# Mutations in a minibinder against a Paenibacillus prenyltransferase

The target was a prenyltransferase from Paenibacillus.

Target sequence: MKKLSRSQFEQARQYLYTEARALERALFCYEFESGGEQQVLMELAAYQNSDGGFGNALEPDLRCKESSALATTVALQHLSLLTTSTEKEDMLIRSFEYFANSYKPDINGWEIIPQEADQNPRAIWWNYSPQTETWGNPNAEIVAYLLQYPHLLPEQLKQKTQTLLQDAIEYLRTSCACNEMHELFCYIRLYSVLSDEKQQIISREMNRFVESCVVKEPEQRNGYCAVPLQVVTSPDSSFYSKYEDVIPQDLDQLIDSMNGQGTWEPNWSWGRYEEQWEIAKKEWTGSITLNNLRVLKAFERIDFE

Starting binder sequence: MSKEYAEKQIEDIKLMRKNQGNNYALNYLVRKYKYLKRRGEVTKDEFLEIVEAVFKGVEAPDEYVEEFLRRIR

This is the structural model for those sequences.
């Protein structure tokens, strides 16, 4: 069982301090170095717009100033790691005002990106489309936040929360193709905040979805695909028992795949907007490196000494 | 639809497939077809050529084509 060496950890730390965004540096300090969460909140605030949503390339593949459900859910993922504070709650309240004002009855949910995306550098998969076939992305994840923070919701979202939850369950059971990894990740976020009773109700569907998307055997992992460490990020993960037999080897491989600069890079690229892609790739490298350190720490695979 | 437009679509969607996954591209193709079909801008046979080209060279490409056909029924 390999551990990330102290030297390798210091290389990753050096990248996060000198090359990554101030946001990733603040998160690293908070999670690994006893830093205050106030610095994280300050760095996140730089991405929040006056409408309460998040944009400004918080999601590095979308270099759009305008708010999106995409970037706003990324912000809420970060906020969910923090403790309760007035500043966190103020950011969440504003985020929910954005969701209230951007909700679209016609699709029973939210468009993942705004029309303005087409005027900005971006990955091609963020070209604007007025239709969606994968309702669960971002909608299942947004429902998770509505359930998690009922006391911070504007009235119109409070009134919708239970209906949207029932719709998310019904979609998963009847209409969802259960074959796309990014939709799976949204459903895992929803699943993780449900009561034990609700989890049991959809347990079969969630297991099928995970099995359909996650490539368990290393030799079958071709190209861009979901792998066990993307759904089993700690020993406490809901699907740990399903993948526990490959986790030790996957953690060894994760450590072995660190490059000579002490980072992990995205395994995708835009193929266009190359100047802006180089900026996004650098930002993704910080984000991915931080996330991999979190996973290694959760499995006790870092040698801090 | 013009040949030039179709070739650009195949190129773009292959880029999506390589970088976001086979099923991402499949779901995008289903969405795109339904949109274009409703507007009267494509036939099933025309669009199927795009679907087949996007999955050319992946493992078990016929499975993605079959799933596309099932989803657009």
């Amino acid at each position: 069982m390999k551990k990330l060496s102290r030297s390798q950890f210091e290389q990753a730390r050096q990248y996060l301090y000198t090359e990554a965004r101030a946001l990733e540096r603040a998160l690293f300090c908070y999670e690994f170095e006893s830093g205050g969460e106030q610095q994280v909140l300050m760095e996140l605030a730089a991405y929040q717009n006056s409408d309460g949503g998040f944009g400004n390339a918080l999601e590095p593949d979308l270099r759009c100033k305008e708010s999106s459900a995409l970037a706003t859910t990324v912000a809420l993922q970060h906020l969910s790691l923090l403790t309760t504070s007035t500043e966190k709650e103020d950011m969440l309240i504003r985020s929910f005002e954005y969701f209230a004002n951007s909700y679209k009855p016609d699709i029973n949910g939210w468009e993942i990106i705004p029309q303005e995306a087409d005027q900005n550098p971006r990955a091609i998969w963020w070209n604007y489309s007025p239709q969606t076939e994968t309702w669960g992305n971002p909608n299942a994840e947004i429902v998770a936040y509505l359930l998690q923070y009922p006391h911070l919701l504007p009235e119109q979202l409070k009134q919708k929360t239970q209906t949207l939850l029932q719709d998310a369950i019904e979609y998963l059971r009847t209409s969802c193709a259960c074959n796309e990894m990014h939709e799976l990740f949204c459903y895992i976020r929803l699943y993780s905040v449900l009561s034990d009773e609700k989890q049991q109700i959809i347990s079969r569907e969630m297991n099928r979805f995970v099995e359909s998307c996650v490539v368990k055997e290393p030799e079958q992992r071709n190209g861009y695909c979901a792998v066990p460490l993307q759904v089993v990020t700690s020993p406490d993960s809901s699907f740990y028992s399903k993948y526990e037999d490959v986790i030790p080897q996957d953690l060894d491989q994760l450590i072995d795949s660190m490059n000579g600069q002490g980072t992990w890079e995205p395994n995708w690229s835009w193929g266009r907007y190359e100047e802006q892609w180089e900026i996004a790739k650098k930002e993704w490298t910080g984000s991915i490196t931080l996330n991999n350190l979190r996973v290694l720490k959760a499995f006790e695979r870092i040698d801090f000494e | 639809m013009s040949k030039e437009y179709a070739e650009k679509q195949i190129e773009d969607i292959k880029l999506m497939r390589k970088n976001q996954g086979n099923n991402y591209a499949l779901n995008y193709l289903v969405r795109k077809y339904k949109y274009l079909k409703r507007r009267g801008e494509v036939t099933k046979d025309e669009f199927l050529e795009i679907v087949e080209a996007v999955f050319k060279g992946v493992e078990a490409p016929d499975e993605y084509v079959e799933e596309f056909l099932r989803r657009i029924r």

All structures and binding outcomes described here were computed, not measured.

## Trial 1: L15H

Leu15, in the binder's first helix, rested against target Ile124, Trp270 and Gly271. With histidine there, the binder was predicted to bind more strongly than the starting design. His15 stayed against Trp270 and hydrogen-bonded to the target backbone at Ser269 and Trp270. Its ring probably suited this loop because it could both pack and satisfy backbone polar groups. The variant became the reference, the design on which further mutations were made and judged.

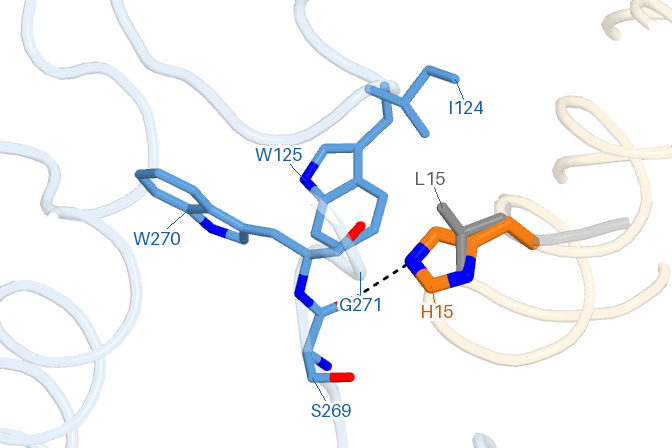
L15H, with the old side chain gray, the new one orange, and target residues including Ser269, Trp270 and Gly271 blue. Only one of the repeated predictions is pictured each time, with dashes for its possible hydrogen bonds; the text goes by what most predictions agree on, which may be fewer bonds.

## Trial 2: M16V

Met16, also in helix 1, touched target Ile124. The predicted outcome of M16V was a gain of affinity. Val16 met both Ile124 and Trp125 of the target. Binder Asp12 gained a salt bridge to target Arg272, and binder His15 a hydrogen bond to the backbone of target Gly271. Binder Tyr28 settled against Trp125, although binder Tyr24 lost its hydrogen bond to that residue's backbone. The compact valine may have let the helices seat more closely, and it was retained.

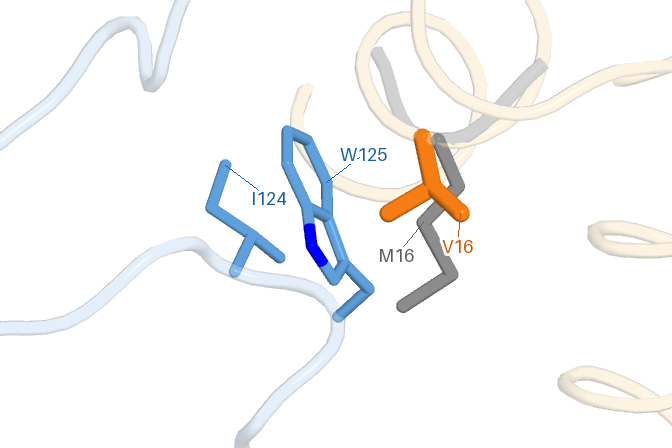
M16V beside target Ile124 and Trp125.

## Trial 3: D12E/Y24R

Asp12 in helix 1 touched target Ile124 and paired with Arg272, while Tyr24 in helix 2 lay against target Trp125, Glu180 and His182. The modelled D12E/Y24R complex was less tightly bound than the reference. Glu12 lost the salt bridge, and Arg24 touched only Trp125. Binder Gln20 parted from His182, and binder His15 lost its bond to target Gly271. Either mutation could have been responsible, and neither was kept.

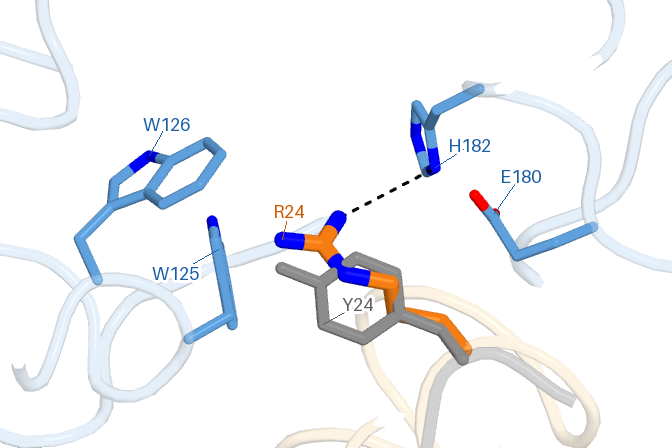
Y24R with target Trp125, Glu180 and His182.

## Trial 4: D12N

Asp12, the partner of target Arg272, was replaced by its neutral amide. Following D12N, predicted binding was severely impaired. No reliable bound arrangement emerged, so new contacts could not be assigned. Because asparagine is nearly the same size, the lost charge was the likeliest cause. Asp12 stayed.

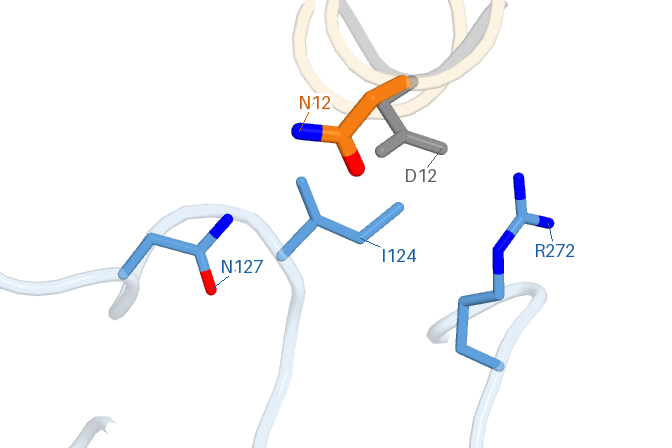
D12N overlaid on the reference pose, near target Ile124 and Arg272.

## Trial 5: R31S

Arg31 in helix 2 leaned on target Gln131. Shortening it to serine greatly loosened the binder's predicted grip. The variant could not be placed with confidence and was dropped. Serine may have lacked the necessary reach, though arginine's modest contact hardly explained so large a loss.

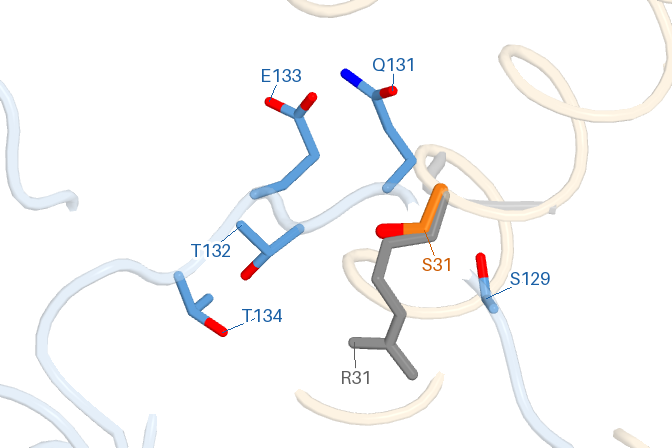
R31S overlaid on the reference pose, near target Ser129, Gln131 and Glu133.

## Trial 6: N19L/Y24F

Asn19 in helix 1 lay against target Trp125 and Trp268 and hydrogen-bonded to the Ser269 backbone; Tyr24 touched target Trp125, Glu180 and His182. According to the prediction, N19L/Y24F bound far worse than the reference. It had no dependable pose and was discarded. Both mutations removed hydrogen-bonding groups, but their effects could not be separated.

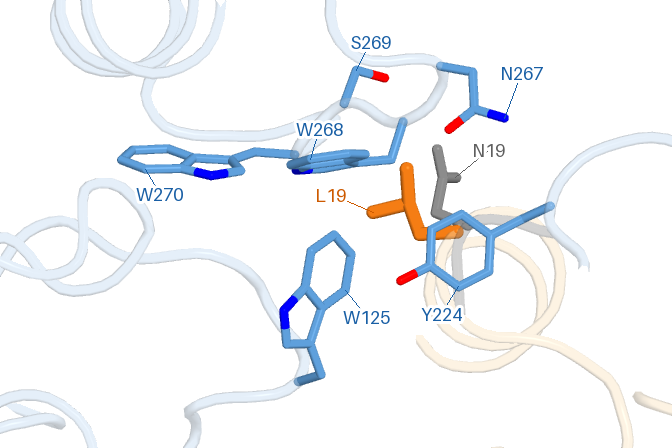
N19L overlaid on the reference pose, near target Trp125, Trp268 and Ser269.

## Trial 7: N19Y

Asn19, with its contacts to the target's tryptophans and backbone, was next changed alone. The N19Y binder was predicted to bind much more weakly than the reference, and its placement was uncertain. A bulky ring probably could not reproduce the small amide's fit and backbone hydrogen bond. Asn19 remained.

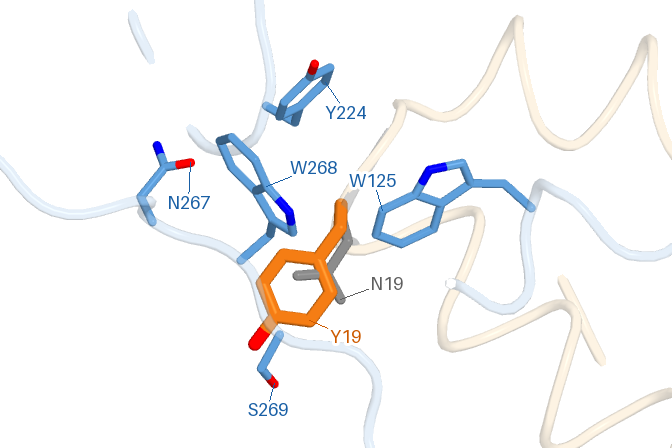
N19Y among target Trp125, Tyr224, Trp268 and Ser269.

## Trial 8: E11D/Y24L

Glu11 in helix 1 had no steady partner, whereas Tyr24 contacted target Trp125, Glu180 and His182. The computed result of E11D/Y24L was a large loss of affinity, with no well-defined complex. Removal of the aromatic ring was the more plausible cause, although the pairing left this unproven. The reference stood.

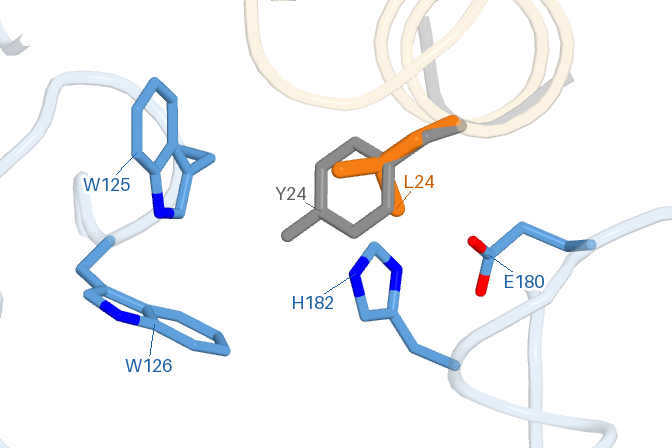
Y24L beside target Trp125, Glu180 and His182.

## Trial 9: K32R

Lys32 in helix 2 made no lasting contact with the target. The K32R complex was modelled as more tightly bound than the reference. Arg32 hydrogen-bonded to target Ser129 and the Tyr128 backbone, and binder Tyr35 also came against Ser129. Arginine's longer reach and multiple donors probably helped it engage this loop. K32R was carried forward.

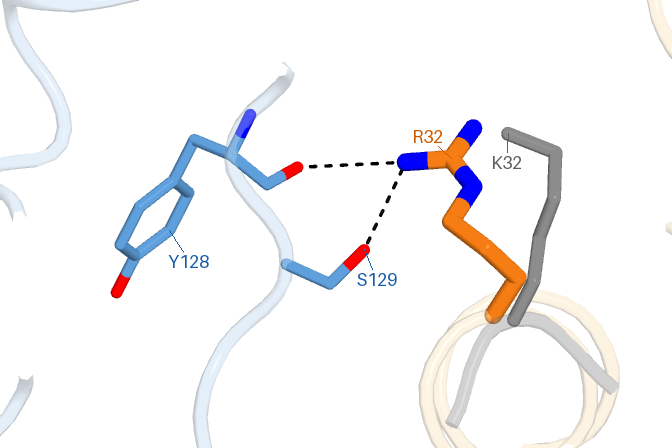
K32R with target Tyr128 and Ser129.

## Trial 10: D12N/Y24V

Asp12 still touched target Ile124 and paired with Arg272, and Tyr24 still lay against target Trp125, Glu180 and His182. Following D12N/Y24V, the complex showed greatly impaired binding in the prediction. No trustworthy pose was found, and the pair was rejected. The result echoed that of D12N alone, so it revealed little about valine.

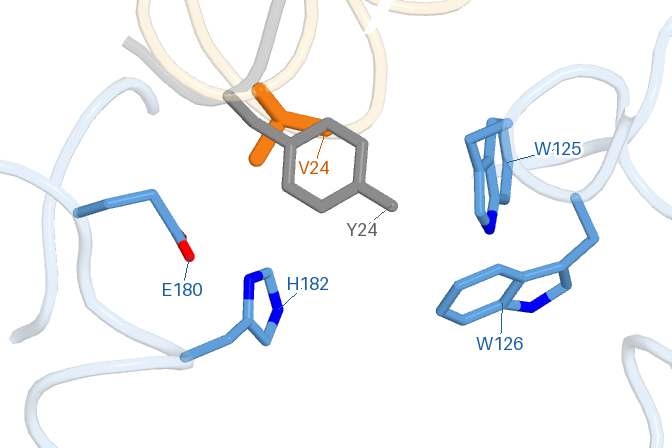
Y24V near target Trp125, Glu180 and His182.

## Trial 11: Y24V

Here valine replaced Tyr24, against the same target residues, with no accompanying mutation. The binder's predicted grip was greatly loosened. Val24 reached only target Glu180, while binder His15 and Gln20 lost their packing on target Gly271 and His182, respectively. Valine was apparently too short to span the surface that tyrosine covered. Tyr24 was kept.

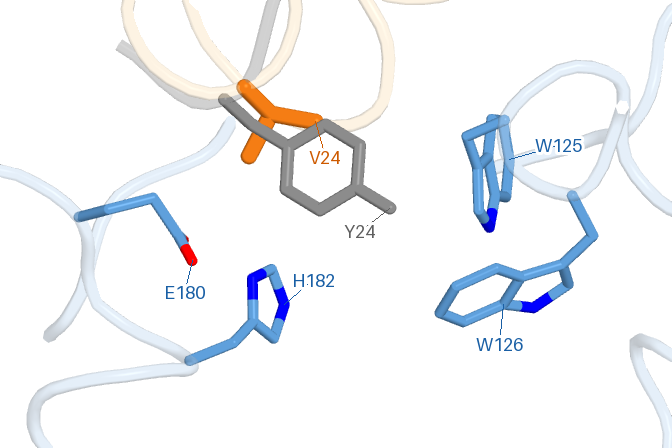
Y24V with target Trp125, Trp126, Glu180 and His182.

## Trial 12: Y24I/R31M

Tyr24 contacted target Trp125, Glu180 and His182, and Arg31 now rested on target Ser129 and Gln131. According to the prediction, Y24I/R31M bound far worse than the reference. It could not be positioned reliably and was set aside. Loss of the ring, the charged group or both may have been responsible.

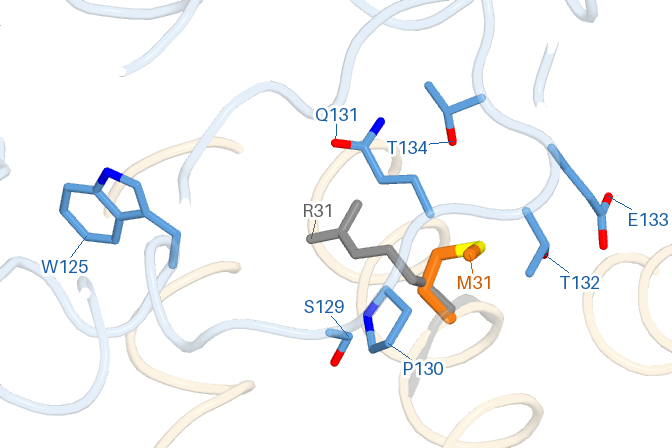
R31M overlaid on the reference pose, near target Ser129, Gln131 and Glu133.

## Trial 13: N23S

Asn23 in helix 2 touched target Asn179 and Glu180 and hydrogen-bonded to the Asn179 backbone. The N23S binder was expected to bind about as strongly as the reference. Ser23 preserved these contacts, suggesting that a smaller polar group could do the same work. The reference was unchanged.

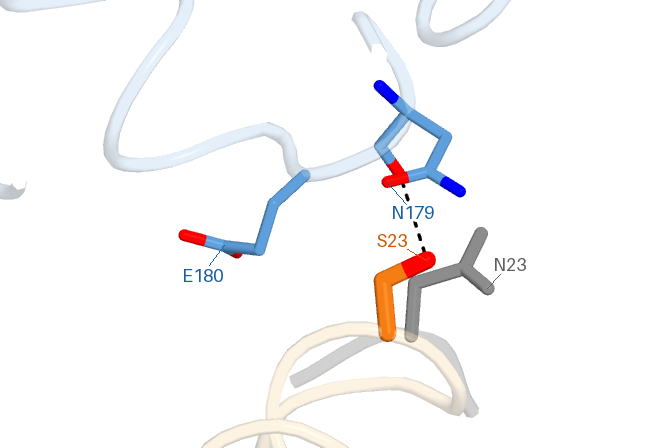
N23S beside target Asn179 and Glu180.

## Trial 14: R31Y

Arg31, lying against target Ser129 and Gln131, was changed to tyrosine. The predicted outcome was a large loss of affinity. The binder adopted a different pose, with Tyr31 on target Leu41, Met42, Ala45 and Glu87. Like serine and methionine, tyrosine lacked a positive charge, which may have mattered near target Glu133, although the reference showed no salt bridge from Arg31. The arginine stayed.

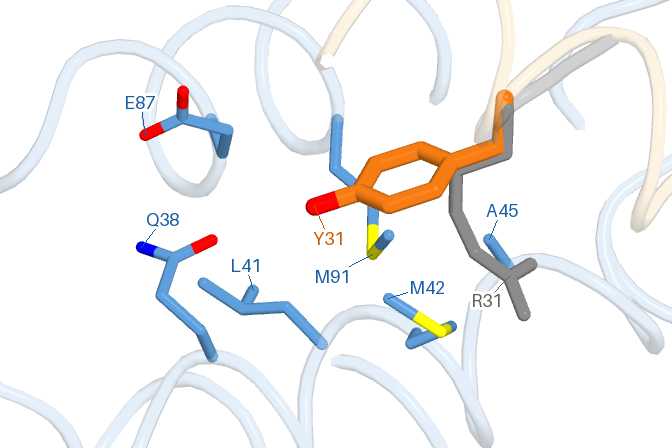
R31Y with the earlier binder overlaid on the variant's pose, near target Leu41, Met42, Ala45 and Glu87.

## Trial 15: E11Q/N23H

Glu11 only grazed target Arg272, while Asn23 touched target Asn179 and Glu180 and bonded to the Asn179 backbone. The E11Q/N23H complex was computed to be more tightly bound than the reference. Gln11 had no stable contact; His23 packed against the same residues as asparagine and hydrogen-bonded to Asn179. The ring may have fitted that loop better, but neither mutation was tested alone. Both were carried forward.

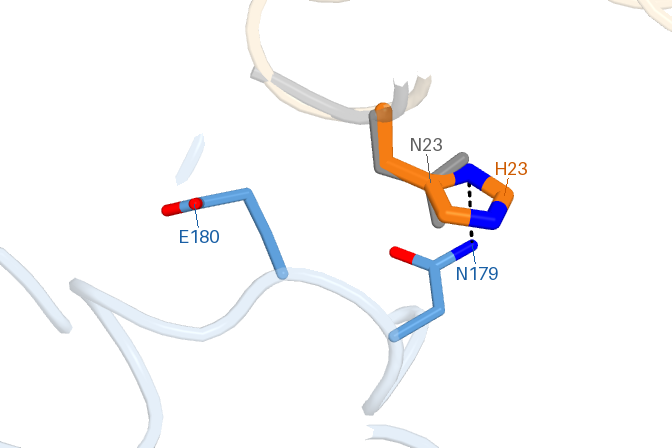
N23H with target Asn179 and Glu180.

## Trial 16: Y24V

In the updated reference, Tyr24 lay against target Trp125 and Glu180. Following Y24V, predicted binding was impaired. Val24 retained only Glu180. Binder Gln20 lost target His182 and binder Asn27 lost target Thr134, though binder Tyr28 gained packing on target Asn127. The ring of Tyr24 again seemed to support neighboring contacts, and it was retained.

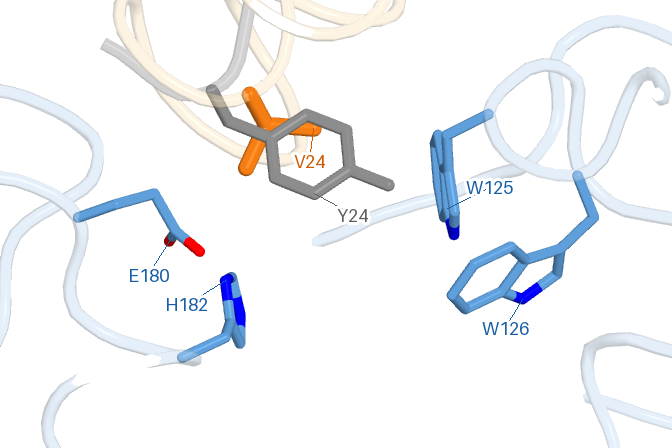
Y24V alongside target Trp125, Glu180 and His182.

## Trial 17: R32H

Arg32 hydrogen-bonded to the backbone of target Tyr128. Changing it to histidine left the binder's predicted grip about as it was. His32 instead touched and hydrogen-bonded to target Ser129, apparently an even exchange. The reference kept Arg32.

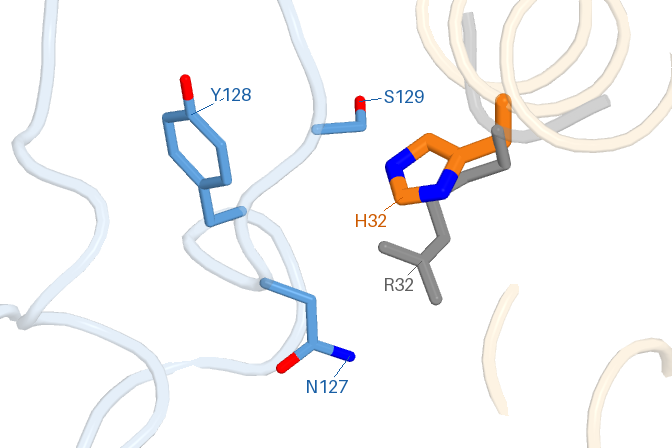
R32H near target Asn127, Tyr128 and Ser129.

## The design with E11Q/L15H/M16V/N23H/K32R

The best design came from trial 15. It had a confidently modelled interface and was predicted to bind far better than the starting binder.

Final binder sequence: MSKEYAEKQIQDIKHVRKNQGNHYALNYLVRRYKYLKRRGEVTKDEFLEIVEAVFKGVEAPDEYVEEFLRRIR

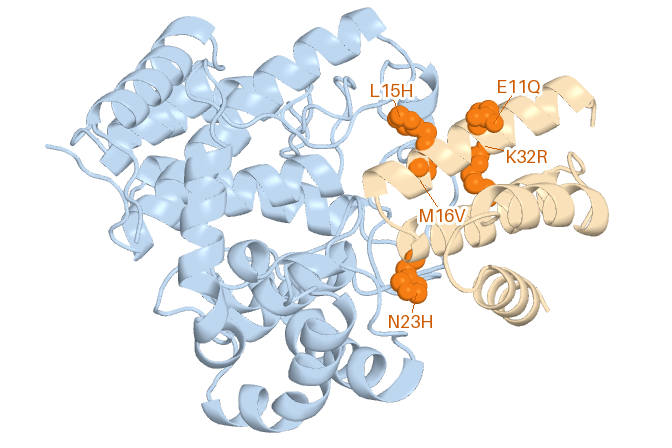
The final complex, with the target pale blue, the binder pale orange and the mutated side chains as orange spheres.

## What the target favored

On binder helix 1, the predictions favored aspartate at 12 to pair with target Arg272, histidine at 15 to bond to the target backbone from Ser269 to Gly271, and a compact valine at 16 against target Ile124 and Trp125. Position 19 did best with asparagine's small amide, and the unmutated Gln20 engaged target His182.

On helix 2, they favored tyrosine at 24, spanning target Trp125 and Glu180, and arginine at 31. Positions 23 and 32 accepted several hydrogen-bonding side chains: asparagine, serine or histidine at 23, the last doing best but tested only with Gln11, and arginine or histidine at 32.

The predictions argued against neutralizing binder Asp12, putting a bulky ring at 19, trading Tyr24 for an aliphatic residue, or replacing Arg31 with an uncharged one.